Designing a nanobody against an ArsR-type helix-turn-helix protein

A surface crowded with arginine and lysine poses a chemical problem: a binder has to accommodate those charges while finding nonpolar surface to bury. The site on this HTH arsR-type domain-containing protein from Caldisericota mixed such residues with small hydrophobic patches, spread over helices, strands and loops. All structures and outcomes here came from computational prediction, and none was measured in a laboratory.

Target sequence: MKEAKEVFNVLSSELSIRILRLVVGRGEPVCVCEFATALERPSYEISKSLKQLRKISFLCSKRRGKYNYYSVQKINDAAKAVVFDVVAKLKDEIFKEDLNRFVKEVCSVKKR

Starting nanobody: QVQLQESGGGLVQAGGSLRLSCAASGRTSGIRQMGWYRQAPGKERELVATILPEDDTVYADSVRGRFTIARDNAKNTVYLQMNSLNPEDTAVYYCNARAIDDGDFITYEYWGQGTQVTVSS

Predicted structure:
């Protein structure tokens, strides 16, 4: 019960949903500054949401040089996997806008 | 390594249509994104369209509504349907693919050789 509550608490955040959907839509690792640019939100808010998404095992991170990059984590819990899949398939206009900003603005600003 | 081969370019009159294809070969299992860029004489290479996981698409404003990108995952091939072409669409069109190496969080970028599209008035 506590674990399920935690998942839904994290996913009640618009920002957490946008982060998760962007990572899925990108299919590539993303760092905090790239999230901040694409989602038009401050880095400290991004970092807090990323911490929550890692805590529920939806994202993992790996350090590359100076930065931590975040990617989708394999989800072994069947119920969590279903919830994750629902989020991954959302098609609301805001997710398209986020992805457009990432592709057009982040990819055009050189970052390794 | 991933190799990209474009086809379908050519000469077409304004208002006409072309369909570009790009086939990926080699180590294609890591490919996450494929798309098209173009470069007109004297200009920098610019995004035309890209297709991402979950079939999300991104288009340049100048081609939105006229161009459609689609992917055949079974063939590792991406297509660009170009309708209502105008002379400003004249450029070399390059296929692009981005792939990740399994667990190391490294993204690799690959380019095709390009195919010429010429739109006459």

Residues are numbered sequentially along each chain, without an antibody numbering scheme. Each mutant was made from the best design so far, called the template.

1. With p.Tyr59Arg, binding was predicted to stay level with the template. Binder residue 59, in CDR2, hydrogen-bonded to the target's Lys104 through its backbone both before and after, which probably explains why the side chain mattered little. The starting design remained the template.

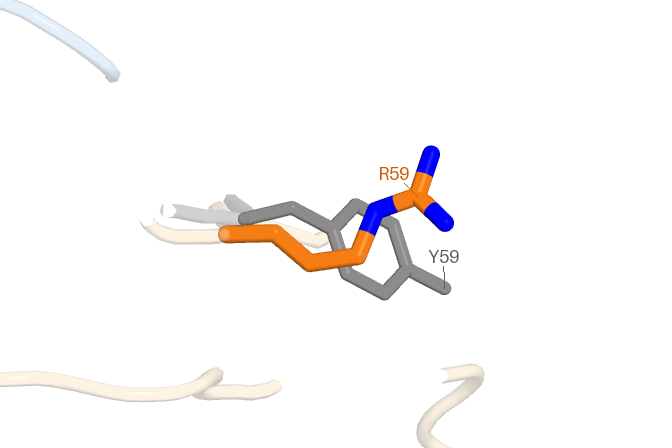
The p.Tyr59Arg site, with the old side chain gray and the new one orange; target residues, blue in the close-ups, are too distant to appear here. Dashes in these pictures mark polar contacts in a single prediction; some don't hold up in repeat predictions, and the text doesn't count them.

2. Compared with the template, the binder carrying p.Asp56Pro/p.Tyr59His showed a large loss of predicted affinity. In CDR2, Asp56 had formed salt bridges with the target's Arg21 and Lys91 and rested against its Leu99. Proline removes that charge and constrains the backbone, a plausible cause, although the histidine was not tested separately. The mutant could not be placed reliably on the target and was dropped.

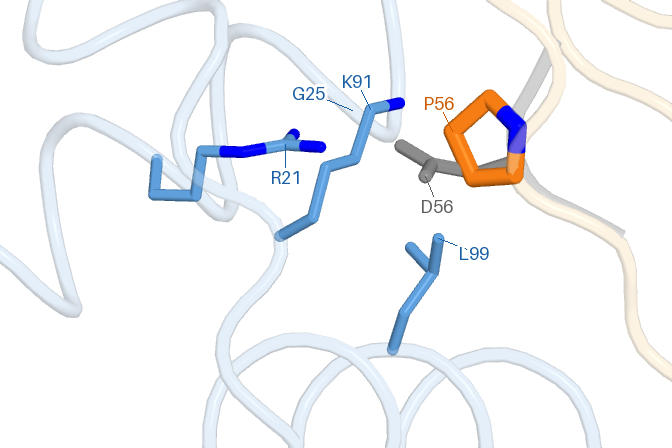
p.Asp56Pro overlaid on the template's pose, near target Arg21, Gly25, Lys91 and Leu99.

3. The p.Glu54Ile mutant, by prediction, might well bind more tightly than the template. The CDR2 glutamate had only grazed the target's Val24, Ala88 and Lys91, whereas isoleucine settled against its Gly25 and Ala88. This largely nonpolar patch presumably suited a hydrocarbon better than a carboxylate. Binder Leu52 and Val58 also gained packing, while Thr107 lost some. This became the template.

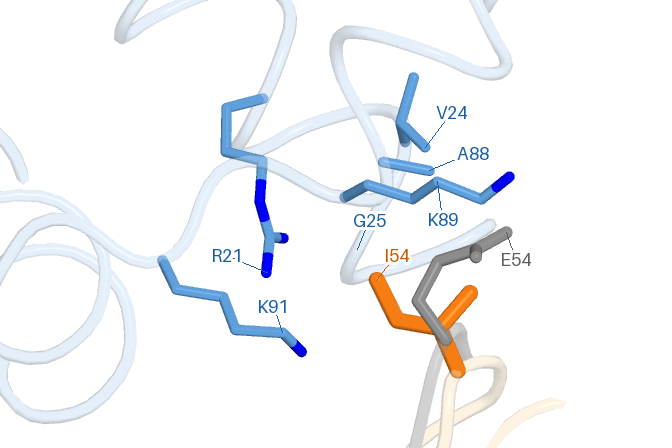
p.Glu54Ile among target Arg21, Val24, Gly25, Ala88, Lys89 and Lys91.

4. The p.Leu52Val/p.Ile100Leu/p.Thr107Val mutant was expected to show much stronger binding than the template. In CDR2, Val52 kept the contacts with target Arg26 and Leu99 and added Gly25. In CDR3, Leu100 lay against the target's Pro29, where isoleucine had met Glu28, and Val107 packed against Glu28, which threonine had only brushed. Binder Arg32 also gained a hydrogen bond to the backbone of target Gly27. A snugger fit around this target loop seemed likely, but no single substitution could be credited. All three were carried forward.

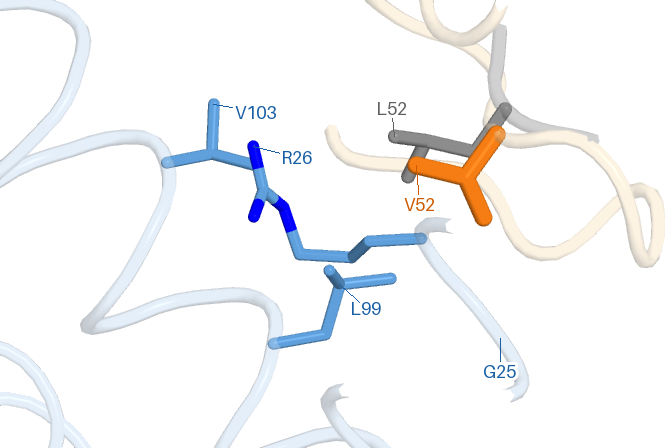
p.Leu52Val beside target Gly25, Arg26, Leu99 and Val103.

5. Bearing p.Pro53Ala/p.Tyr59Phe/p.Arg98Ser, the binder was predicted to bind much less strongly. Ala53 lost proline's packing on target Arg26, and Phe59 lacked the backbone hydrogen bond to target Lys104. In CDR3, Ser98 escaped the positive charges of the target's Arg26 and Lys111, but traded a salt bridge and packing with its Glu28 for a hydrogen bond. Any relief from repulsion was apparently outweighed by the combined losses. The template stayed.

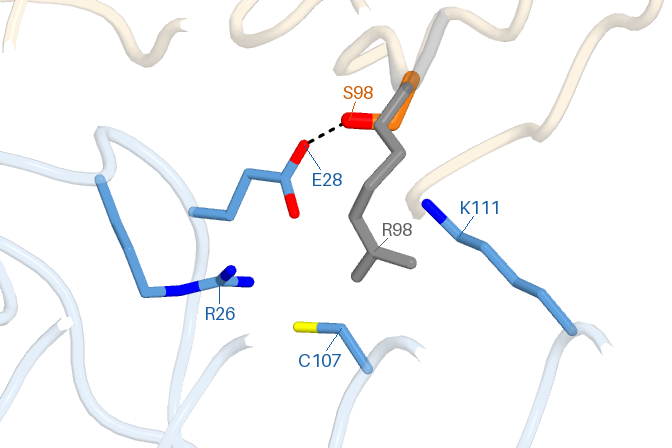
p.Arg98Ser with target Arg26, Glu28, Cys107 and Lys111.

6. Once p.Asn96Tyr/p.Asp104Asn/p.Val107Pro was introduced into CDR3, modelled binding fell far below the template's. Tyr96 found no stable partner where asparagine had skimmed target Lys111, and neutral Asn104 gave up a salt bridge to target Lys62. Pro107 still touched the target's Glu28, but may have distorted the binder's loop. The causes could not be separated, and none of the substitutions was kept.

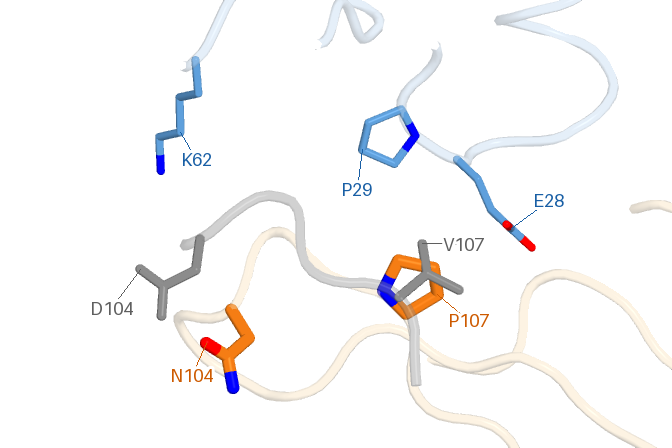
p.Val107Pro and p.Asp104Asn near target Glu28, Pro29 and Lys62.

7. Relative to the template, p.Ile54Val/p.Phe105Leu showed a steep drop in computed affinity. Isoleucine had packed on target Arg21 and Gly25, with a backbone hydrogen bond to the latter, and the shorter valine hardly reached them. In CDR3, Leu105 retained the target's Pro29 and Lys62 but lost its Ser61, Tyr69 and Ser71. Both smaller side chains probably left space unfilled, and the mutant was discarded.

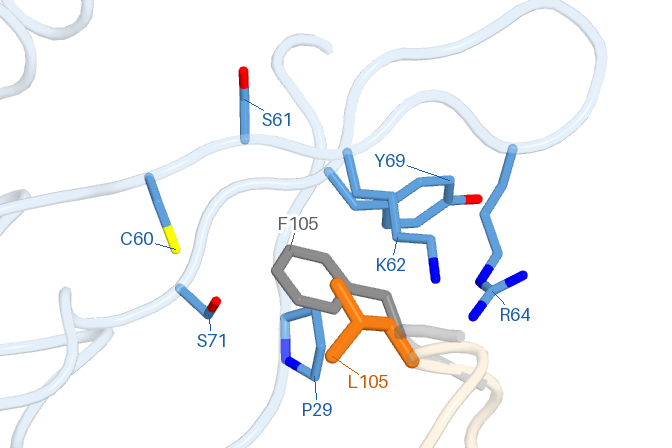
p.Phe105Leu facing target Pro29, Ser61, Lys62, Tyr69 and Ser71.

8. The prediction for p.Arg32Asn/p.Ile106Asn was that it might well bind far less tightly than the template. In CDR1, Asn32 hydrogen-bonded to the backbone of target Arg26 and Gly27 but lacked arginine's packing on Gly27 and Glu28. In CDR3, Asn106 scarcely met the target's Arg64, against which isoleucine had rested. Short polar groups seemed a poor exchange for that buried surface, and the template was retained.

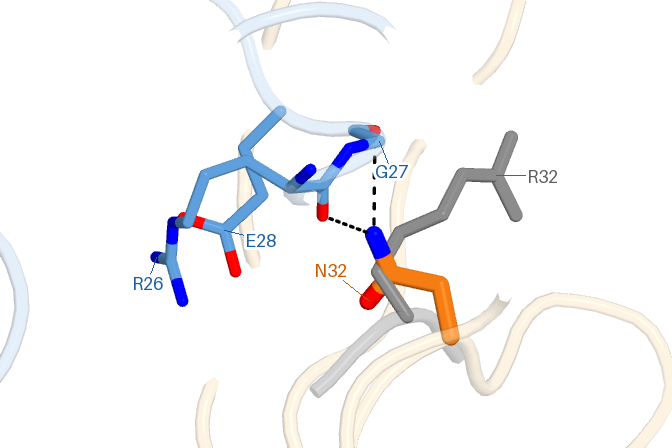
p.Arg32Asn alongside target Arg26, Gly27 and Glu28.

9. The p.Asp55Gly/p.Phe105Trp mutant was expected to show stronger binding than the template. Binder residue 55 had no lasting target contact in either form. Trp105 kept phenylalanine's contacts, including the backbone hydrogen bond to target Arg64, and extended to the target's Cys60 and Tyr70. The larger ring plausibly covered the strands better, though glycine may have helped the CDR2 turn. Despite losing the salt bridge from binder Asp104 to target Lys62, this became the template.

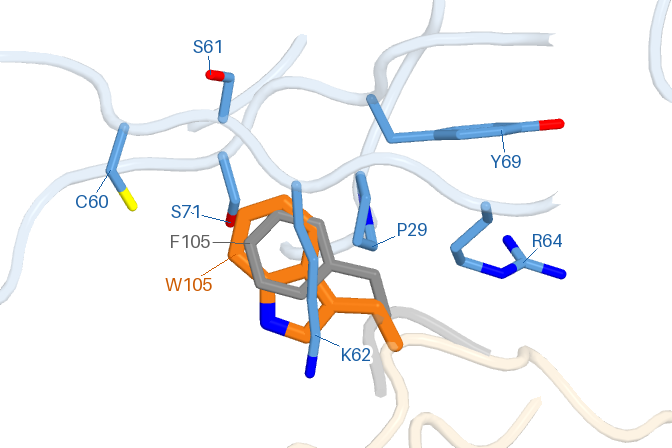
p.Phe105Trp against target Pro29, Cys60, Ser61, Lys62, Tyr69 and Ser71.

10. Bearing p.Arg32Tyr/p.Pro53Ile/p.Asp56Gln, the binder bound far less strongly in the prediction. The replaced residues had held, respectively, the target's Gly27 and Glu28, its Arg26, and its Arg21, the last through a salt bridge that glutamine cannot form. No dependable pose emerged, so the new contacts were unknown. The template was unchanged.

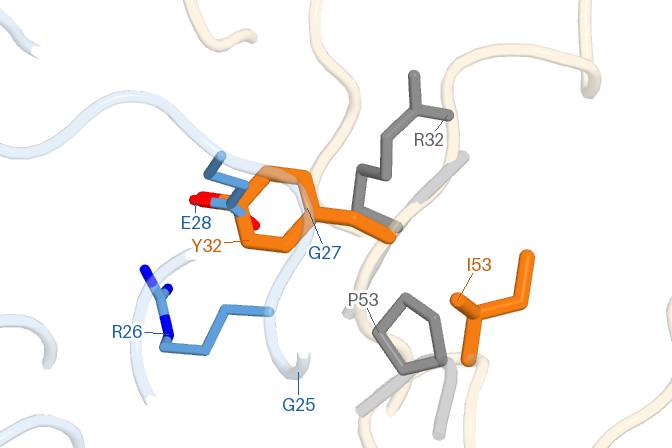
p.Arg32Tyr and p.Pro53Ile overlaid on the template's pose, by target Gly25, Arg26, Gly27 and Glu28.

11. With p.Thr50Leu in CDR2, binding was expected to stay about level with the template. Leucine leaned on the target's Val103 just as threonine had, while binder Gln33 lost its hydrogen bond to target Arg26 and binder Val58 its packing on target Lys104. The extra hydrocarbon apparently brought no net benefit, so threonine stayed.

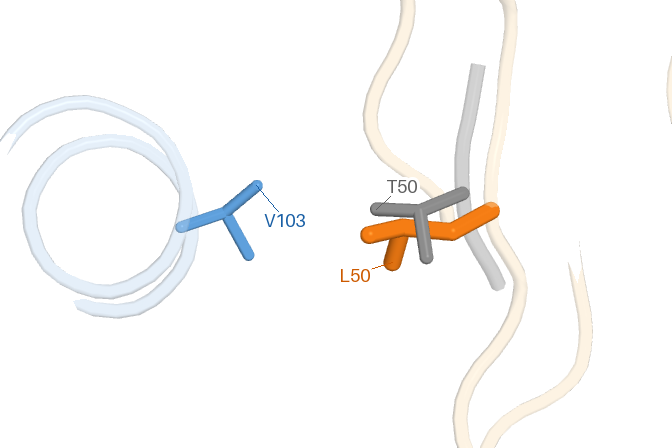
p.Thr50Leu next to target Val103.

12. Compared with the template, p.Asp56Tyr/p.Ile106Glu showed a severe loss of predicted affinity. Tyrosine removed the salt bridge to target Arg21, while glutamate replaced an isoleucine that by now only grazed the target's Arg64. Once again a mutant lacking Asp56 had no reliable pose, which suggested a need for the carboxylate without isolating it. Neither substitution was kept.

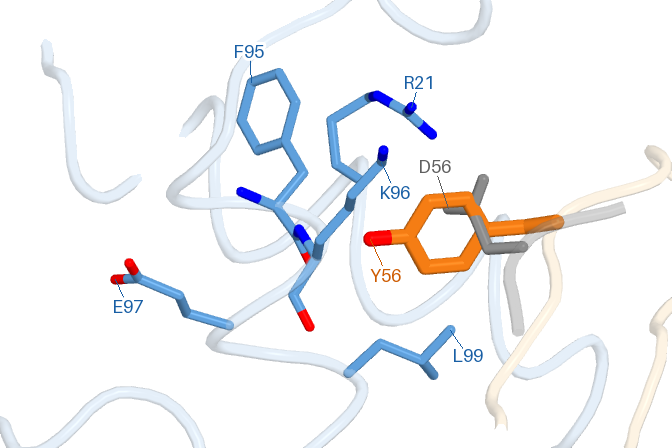
p.Asp56Tyr near target Arg21, Phe95, Lys96, Glu97 and Leu99.

13. As modelled, p.Thr50Ser/p.Ile106Pro might well bind much less tightly than the template. Ser50 lost threonine's contact with target Val103, and Pro106 lacked even isoleucine's faint touch on target Arg64. The binder shifted, pulling its Val58 and Tyr59 away from the target's Lys104 and bringing its Arg98 near that positive charge. The missing methyl group or a proline-constrained CDR3 could have been responsible. The template stood.

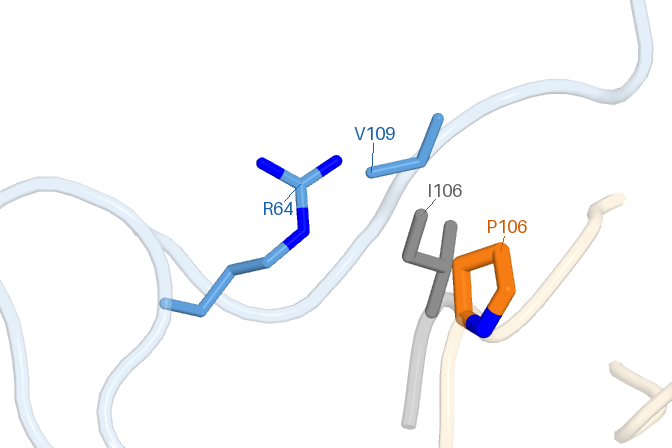
p.Ile106Pro with target Arg64 and Val109.

14. The p.Ile54Leu mutant was expected to bind on par with the template. Leucine kept the packing on target Gly25, hydrogen-bonded to its backbone, and touched the target's Ala88 in place of Arg21. The patch seemed to accept either isomer, and isoleucine was retained.

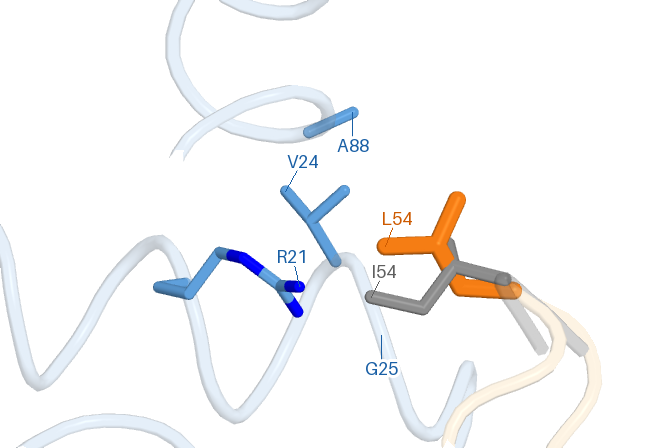
p.Ile54Leu among target Arg21, Val24, Gly25 and Ala88.

15. Bearing p.Ile54Tyr/p.Asp104Ser, the binder was computed to bind far less strongly. Tyr54 left the target's Arg21 and Gly25 for its Val24, Phe84, Ala88 and Lys89, with a hydrogen bond to its Asp85. Binder residue 104 remained marginal to the interface, while Arg32 and Val52 lost packing on target Glu28 and Arg26, respectively. The bulky ring may have unsettled its neighbors, though the serine could not be excluded as a cause. The mutant was set aside.

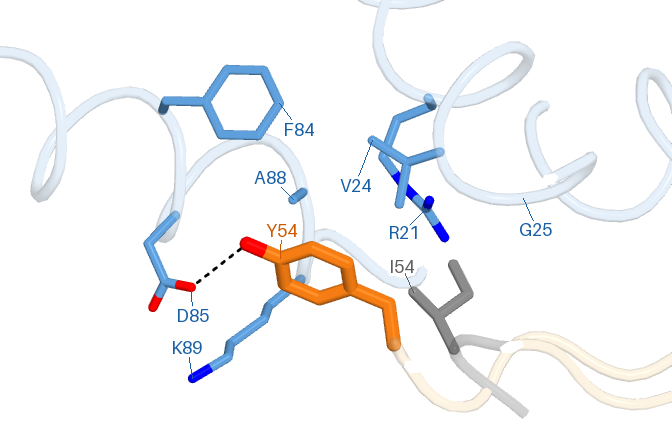
p.Ile54Tyr with target Val24, Gly25, Phe84, Asp85, Ala88 and Lys89.

16. Once p.Gln33Tyr/p.Val52Ser was introduced, predicted binding dropped far below the template's. In CDR1, Tyr33 packed on target Arg26 where glutamine had made a hydrogen bond. Ser52 hydrogen-bonded to the backbone of target Gly25 but surrendered valine's packing on Gly25, Arg26 and Leu99. Binder Pro53 and Ile54 also lost contacts, suggesting that CDR2 had loosened. Neither substitution was adopted.

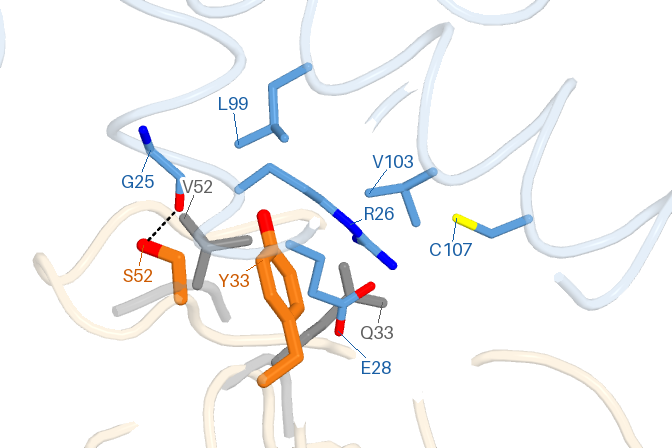
p.Gln33Tyr and p.Val52Ser around target Gly25, Arg26, Glu28, Leu99 and Val103.

The best design overall was mutant 9, which carried p.Leu52Val/p.Glu54Ile/p.Asp55Gly/p.Ile100Leu/p.Phe105Trp/p.Thr107Val. It had a confidently modelled interface and was predicted to bind far better than the starting nanobody.

Final sequence: QVQLQESGGGLVQAGGSLRLSCAASGRTSGIRQMGWYRQAPGKERELVATIVPIGDTVYADSVRGRFTIARDNAKNTVYLQMNSLNPEDTAVYYCNARALDDGDWIVYEYWGQGTQVTVSS

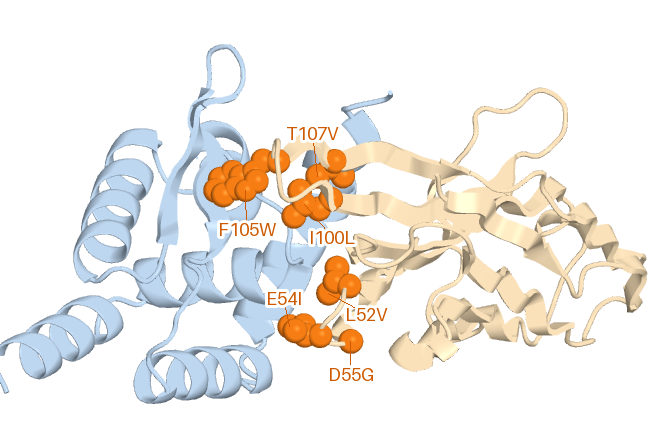
The final complex, with the target pale blue, the binder pale orange and side chains that differ from the start as orange spheres.

The predictions favored close nonpolar packing around the target's stretch from Gly25 to Pro29: valine at binder positions 52 and 107, proline at 53, leucine at 100, and isoleucine or leucine at 54. They favored a large aromatic at 105, with tryptophan in the best design, to cover the target's strands. Threonine or leucine at 50, along with Val58, served the helix bearing target Val103.

The favored designs also kept their polar anchors: binder Asp56 with target Arg21, Arg98 with target Glu28, Gln33 with target Arg26, and Arg32 with the backbone of target Gly27. Position 59 bonded through its backbone and tolerated arginine.

The predictions argued against removing those anchors, shrinking nonpolar contacts or making them polar, putting glutamate or tyrosine at 54, and introducing proline at 56, 106 or 107. Most of these cautions came from combined substitutions, so the blame attached to any one residue remained an inference.